Q: The target is a bacterial STAS/SEC14 domain-containing protein.

Target sequence: MFKFIDGLPQDVLAVEATGKVTHEDYKSTLIPKAEAMMSNGPIKMLYVVGKEFTGFEVGALWDDSMFGLKHWHDFSHIAVVTDHAWLQATVGMLRPFFHGDVRVFPVAELPAAKRWVTDLGT

Starting minibinder sequence: NVLSPEERRRFRGFVEKLLELLSAEMPLSKEDYLALVEIARDMIAFVRRESSSEGAKALVEYLEIYIEVVEEFVERNFQ

This is the structural model for those sequences.
């Protein structure tokens, strides 16, 4: 499931993935929120994937990827906060293809990630 | 081909490492890995519709290598 993280500017979509992320989590919560925010221009993403995250439902894998591809240019900054080595490697592989700024932070550096997306990566 | 043989080997090695890390950390099923392949095929179709540039051709080659490595990984680990 997704938990929204409060206390950040209105143009920052801040979530933590916990447990198993499902098709319904994407369809009913994340996607509608993101698309509403994107109506006002590019947004920033703070995406926290800690040790409470256990995986994606099969349908959610497809939804996540198609949503990301559809909106690739609607994100100006993406902060991925995780200690999962596979996710760190995935971000590194995709970085050269992204027009904006994408960074990965260890979970211990969550405060730094929050500052980075709040300060427009400045 | 747009990518050199060295670039292809390097990227292949990177995808192999990514799959090792992923499989060690996440209990994914065979179907989950096959879903990654289908997503990559959809991405290829999208990129080809949107552009014929050298950059788009390179991206398609990267995605094709990714698919090859994931399918080989599935073959080794699930049958």
């Amino acid at each position: 499931m997704f938990k929204f993280i409060d206390g950040l500017p209105q143009d920052v979509l801040a979530v933590e993935a916990t447990g198993k992320v499902t098709h319904e989590d994407y369809k009913s919560t994340l996607i509608p929120k993101a698309e509403a925010m994107m109506s006002n221009g590019p947004i920033k993403m703070l995406y926290v994937v800690g040790k409470e995250f256990t995986g994606f439902e099969v349908g959610a894998l497809w939804d996540d990827s198609m949503f990301g591809l559809k909106h690739w240019h609607d994100f100006s900054h993406i902060a991925v906060v995780t200690d999962h080595a596979w996710l760190q490697a995935t971000v590194g592989m995709l970085r050269p293809f992204f027009h904006g700024d994408v960074r990965v932070f260890p979970v211990a550096e969550l405060p730094a990630a929050k500052r980075w997306v709040t300060d427009l990566g400045t | 081909n747009v990518l050199s043989p060295e670039e292809r080997r390097r990227f292949r090695g990177f995808v192999e490492k990514l799959l090792e890390l992923l499989s060690a950390e996440m209990p994914l099923s065979k179907e989950d890995y096959l879903a990654l392949v289908e997503i990559a095929r959809d991405m290829i179709a999208f990129v080809r519709r949107e552009s014929s540039s050298e950059g788009a051709k390179a991206l398609v080659e990267y995605l094709e290598i990714y698919i090859e490595v994931v399918e080989e990984f599935v073959e080794r680990n699930f049958q």

A: All structures and binding outcomes here come from computed models of the complex, not from measurements.

Q: What would you expect L18F with Y62F to do to binding strength?

A: The prediction is a large gain, so this candidate becomes the parent, the design that further mutations build on. In binder helix 1, Leu18 lies against target Trp86, Ala89, Thr90 and Met93, whereas Phe18 keeps only Met93. In helix 3, Phe62 retains the tyrosine's contact with target Phe97 and adds Met93, while binder Phe11 shifts from Met93 to Phe97. Losing the hydroxyl may suit this nonpolar patch, but neither mutation can be credited alone.

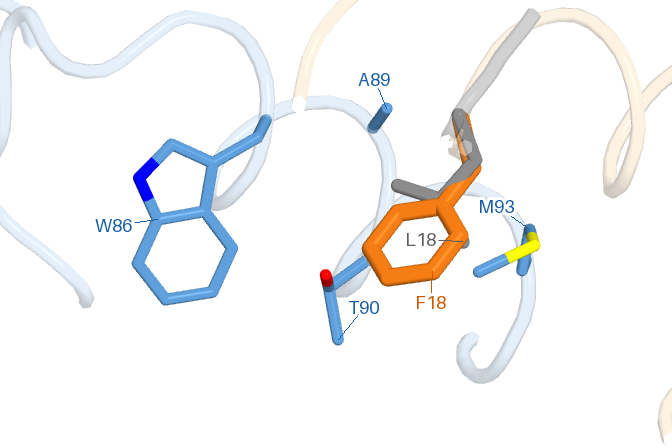
L18F beside target Trp86, Ala89, Thr90 and Met93, with the old side chain gray, the new one orange and target residues blue. Dashes in these pictures mark polar contacts in a single prediction; the text counts only contacts that most of the models share.

Q: Does E25L make it a better binder?

A: No, it is predicted to be far worse, and the parent stays. Glu25, in binder helix 1, rests against target Ala85 and Trp86 and hydrogen-bonds to their backbone. With leucine, the model finds no reliable binding arrangement, plausibly because a hydrocarbon side chain cannot accept those bonds.

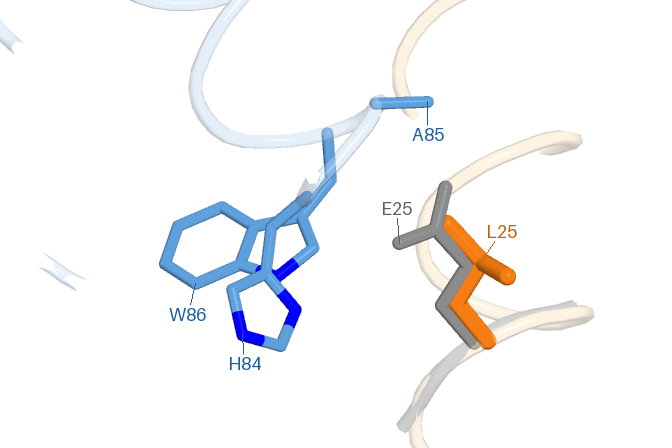
E25L overlaid on the parent's pose, near target His84, Ala85 and Trp86.

Q: Evaluate D32P: better, worse or equivalent?

A: Far worse in the model, so it is dropped. Asp32, in binder helix 2, only grazes target Val58, yet the proline candidate cannot be placed with confidence. Proline lacks a backbone amide hydrogen and may distort the helix that presents other interface residues.

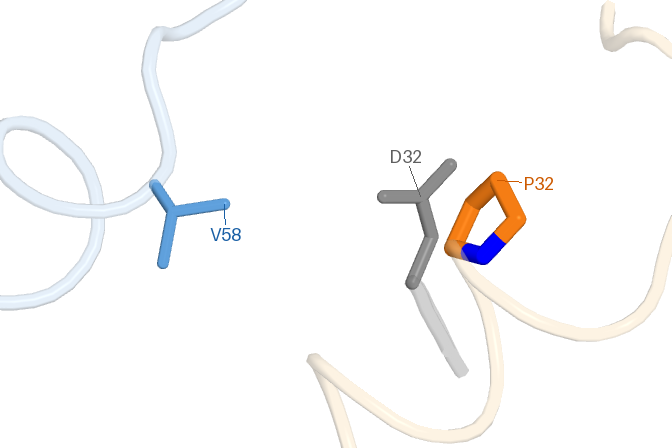
D32P beside target Val58.

Q: Is binding preserved in the E25S candidate?

A: No, predicted binding falls sharply, and the binder keeps Glu25. No dependable complex emerges with serine. Although it can form hydrogen bonds, it is probably too short to reach the backbone of target Ala85 and Trp86 as glutamate does.

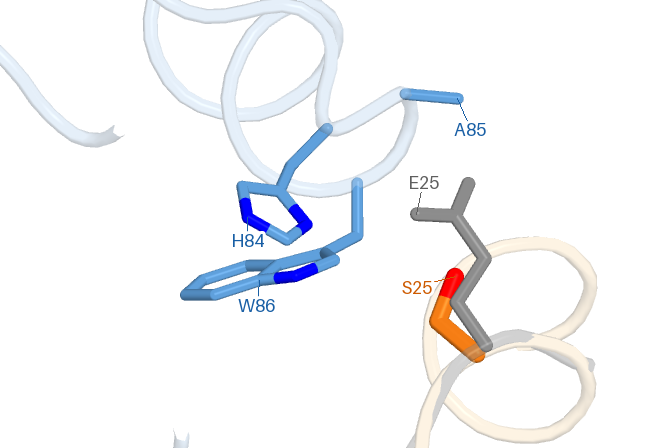
E25S near target His84, Ala85 and Trp86.

Q: What should M26E with L28K do to binding?

A: They are expected to weaken it greatly, and neither is kept. Both sit in the loop after binder helix 1, where Met26 touches target Trp86 and Leu28 has no consistent target partner. The candidate's placement is uncertain. Charge might spoil the tryptophan contact or unsettle the loop, but the two effects cannot be separated.

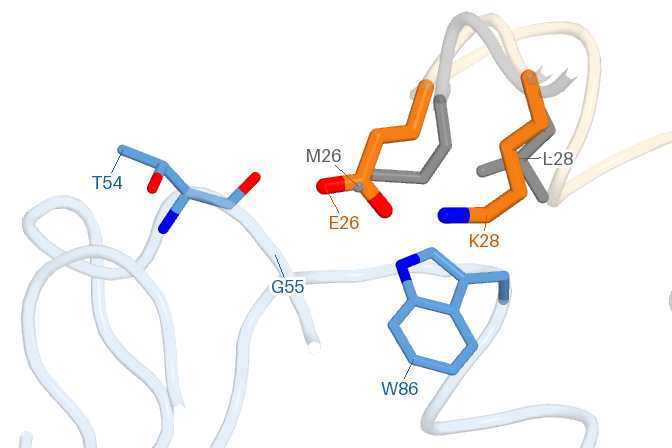
M26E and L28K with target Thr54, Gly55 and Trp86.

Q: Do F18T and M43R together improve the binder?

A: No, the modelled binder is far worse, so the parent stands. Binder Phe18 meets target Met93, and Met43, in helix 2, lies against target Ser65 and Leu69. After both mutations there is no convincing bound arrangement. Arginine's charge may be unwelcome beside Leu69, and threonine is a poor helix former, so either could contribute.

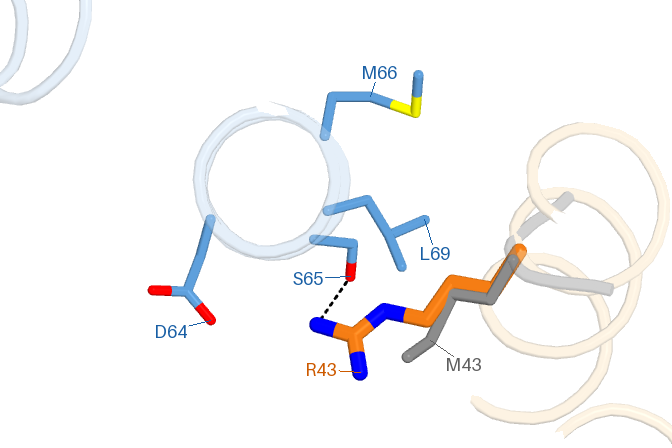
M43R near target Asp64, Ser65, Met66 and Leu69.

Q: How does F46A rate: better, worse or equivalent?

A: Far worse by prediction, so Phe46 stays. From binder helix 2, its ring spans target Met66, Leu69 and Lys70, while alanine makes no lasting contact with the target. A methyl group is presumably too small to cover that surface.

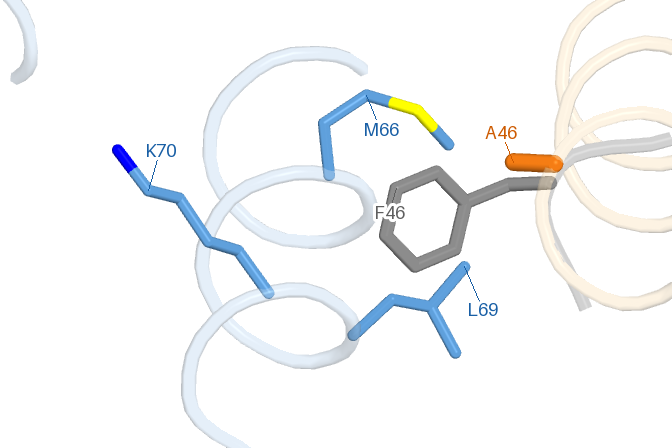
F46A with target Met66, Leu69 and Lys70.

Q: Does binding hold up with E25M?

A: No, computed binding is greatly reduced, and the mutation is discarded. Methionine roughly matches glutamate's reach, yet gives no trustworthy pose. Taken with leucine and serine, this suggests that binder position 25 needs both length and a carboxylate to engage the backbone of target Ala85 and Trp86.

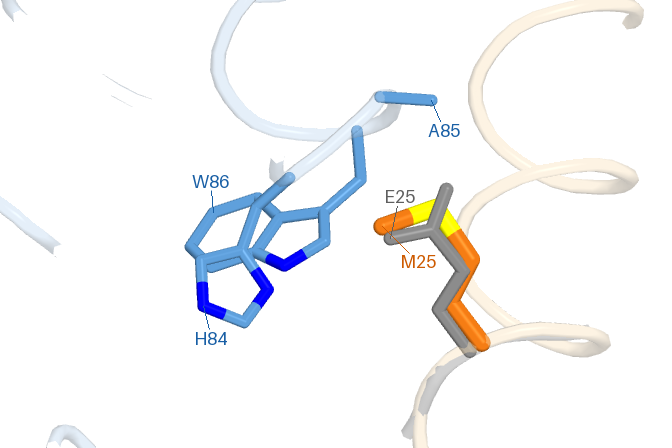
E25M overlaid on the parent's pose, beside target His84, Ala85 and Trp86.

Q: What effect would you expect from L36Y with M43V?

A: Much weaker predicted binding, so neither carries forward. Both lie in binder helix 2. Tyr36 sits more fully against target Leu61 than leucine does, but Val43 keeps only Leu69, losing methionine's contact with target Ser65. Binder Phe46 also loses target Met66. The bulky tyrosine may shift the helix, or the short, branched valine may fit poorly.

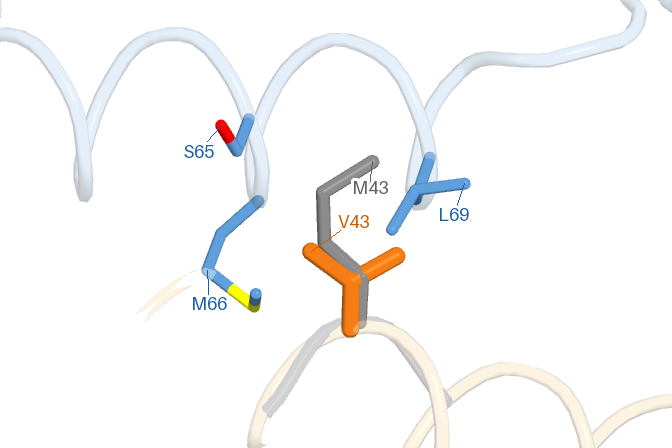
M43V beside target Ser65, Met66 and Leu69.

Q: Does D32E make a better binder?

A: Yes, according to the prediction, and it becomes the parent. Aspartate and glutamate at binder position 32 both just brush target Val58, so the contacts do not explain the gain. Glutamate keeps the charge and generally favors helices more, which might steady helix 2.

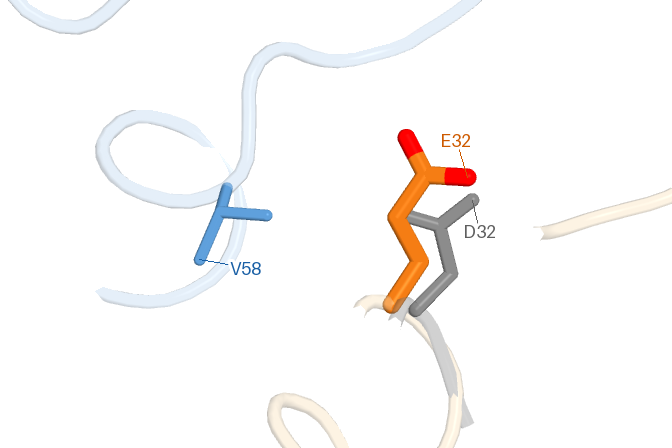
D32E beside target Val58.

Q: Is L22W better, worse or equivalent?

A: It is computed to be far worse and is not kept. Leu22, in binder helix 1, nestles against target Trp86, whereas the tryptophan candidate has no well-defined docking position. The larger ring may simply not fit.

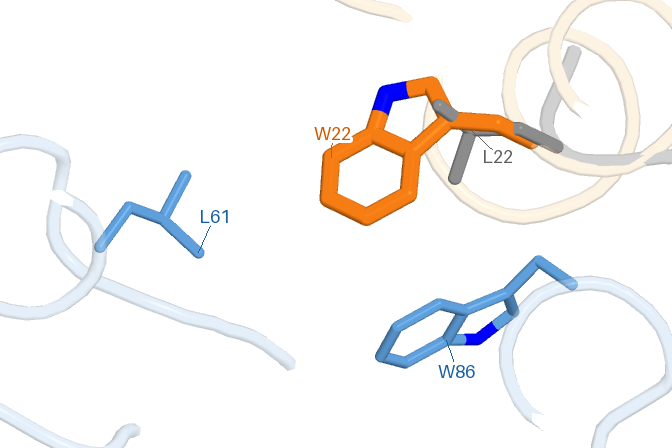
L22W with target Leu61 and Trp86.

Q: Is binding preserved with F18S?

A: Yes, predicted binding is essentially preserved, though without a gain the parent keeps Phe18. Binder Ser18 still touches target Met93 and adds a hydrogen bond to Thr90, while binder Phe62 picks up target Leu94. These contacts may offset the lost ring, which appears not to be essential here.

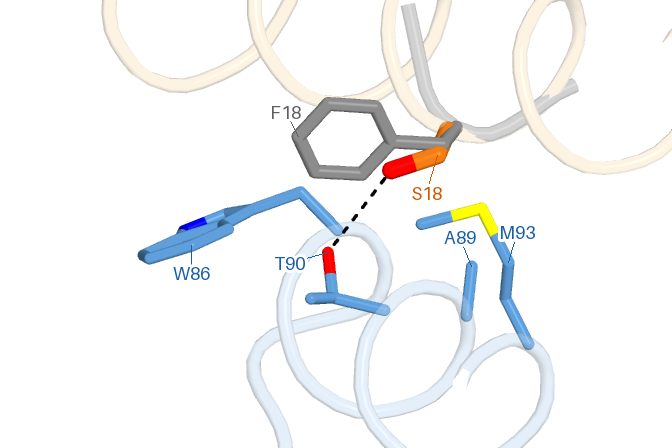
F18S near target Trp86, Ala89, Thr90 and Met93.

Q: What would M43D with F62W do to binding strength?

A: The model has them weakening it severely, so the parent is unchanged. Binder Met43 contacts target Ser65 and Leu69, and binder Phe62 contacts target Met93 and Phe97, but the candidate yields no credible complex. Aspartate may bring charge into a nonpolar contact, and tryptophan may crowd its neighbors. Which matters more is unresolved.

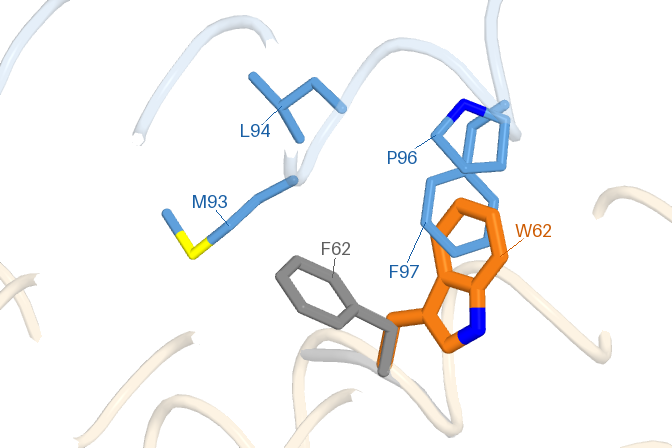
F62W overlaid on the parent's pose, with target Met93, Leu94, Pro96 and Phe97.

Q: Does M43L improve the binder?

A: No, it is predicted to be worse, and Met43 stays. Leucine at this helix 2 position keeps the contacts with target Ser65 and Leu69 and adds Met66. The contacts therefore do not account for the decline, and touching more residues need not mean a better fit.

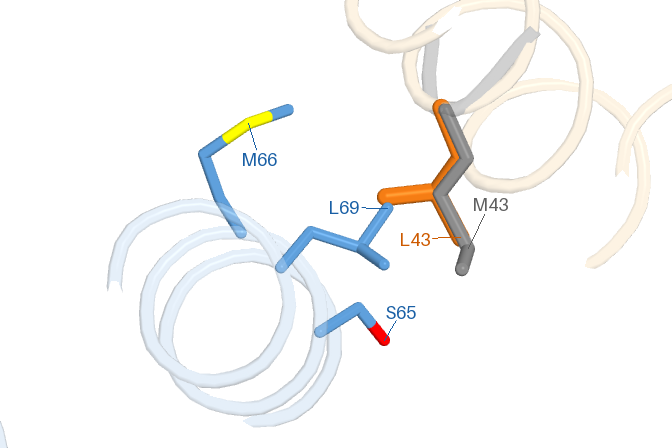
M43L beside target Ser65, Met66 and Leu69.

Q: Evaluate F14E: better, worse or equivalent?

A: Better in the prediction, making this candidate the parent. In binder helix 1, both Phe14 and Glu14 lean on target Met93, so the contacts offer no clear cause. Perhaps glutamate's methylene groups supply enough packing while its charged tip faces water.

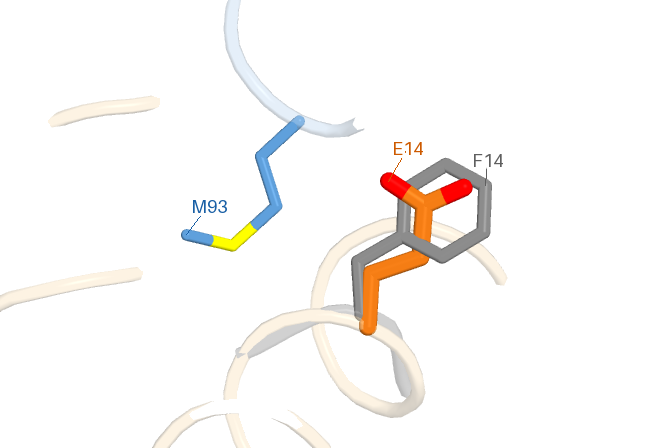
F14E beside target Met93.

Q: Does the A58Y candidate retain binding?

A: Yes, modelled binding is about the same, and the parent keeps Ala58. In binder helix 3, alanine scarcely reaches target Phe97, while tyrosine settles against it. The extra contact may add little because binder Phe11, Leu59 and Phe62 already meet that ring.

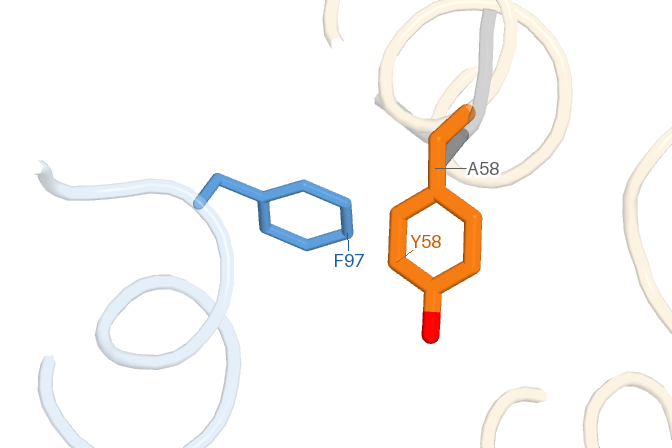
A58Y beside target Phe97.

Q: What would you expect from M43L now that the parent carries Glu14?

A: Essentially no change in predicted binding, so Met43 remains. Binder Leu43 again adds target Met66 to methionine's contacts with Ser65 and Leu69. The same mutation fares worse on the earlier parent, a difference these contacts do not explain, and it helps in neither setting.

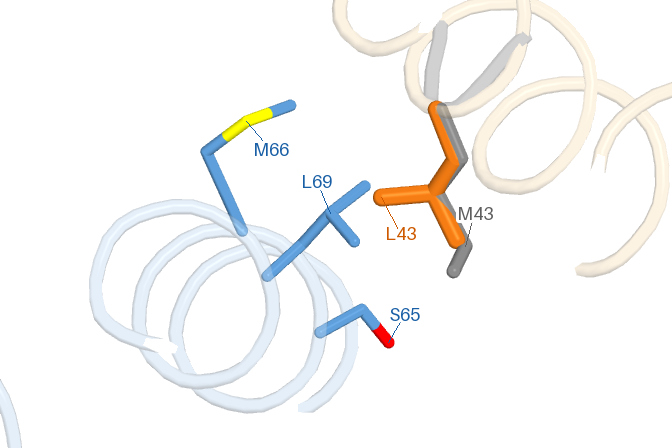
M43L with target Ser65, Met66 and Leu69.

Q: Which design comes out best overall?

A: The one carrying F14E, L18F, D32E and Y62F. It is predicted to bind far better than the starting design, and its interface is modelled with confidence.

Its sequence is: NVLSPEERRRFRGEVEKFLELLSAEMPLSKEEYLALVEIARDMIAFVRRESSSEGAKALVEFLEIYIEVVEEFVERNFQ

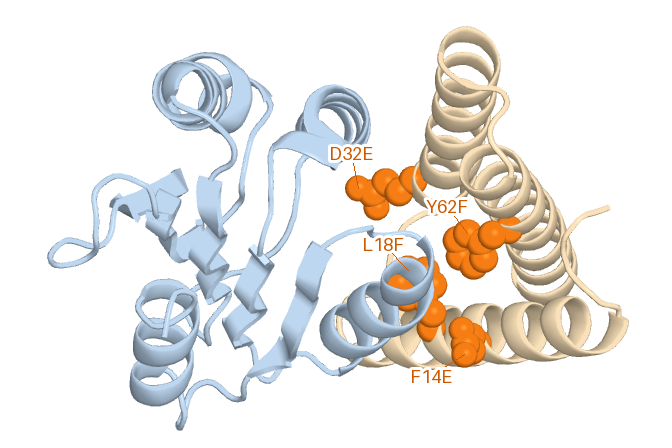
The whole final complex, with the target pale blue, the binder pale orange and side chains that differ from the start as orange spheres.

Q: What does this target want from a binder?

A: The predictions favor a mostly nonpolar face with well-placed acidic side chains. In binder helix 1, they favor glutamate at 25 to hydrogen-bond to the backbone of target Ala85 and Trp86, with binder Phe18, Leu21, Leu22 and the loop's Met26 gathered around that tryptophan.

In binder helix 2, they favor a large nonpolar residue at 46, with phenylalanine covering target Met66, Leu69 and Lys70, and methionine at 43, where leucine is at best equivalent. Binder Ala35 meets target Val58, Ile39 meets target Leu61 and Trp62, and Asp42 hydrogen-bonds to that Trp62, though no candidate varies these positions. In helix 3, the favored design sets Phe62 against target Met93 and Phe97, although its benefit is seen only together with L18F.

Other binder positions allow more freedom. Glutamate is favored at 14 and 32, serine does about as well as phenylalanine at 18, and tyrosine at 58 brings no clear benefit. The predictions argue against replacing Glu25, shrinking Phe46 to alanine, enlarging Leu22 to tryptophan or putting proline at 32. They also disfavor charge at 26, 28 and 43, tryptophan at 62, and Tyr36 with Val43, though that evidence comes only from paired mutations.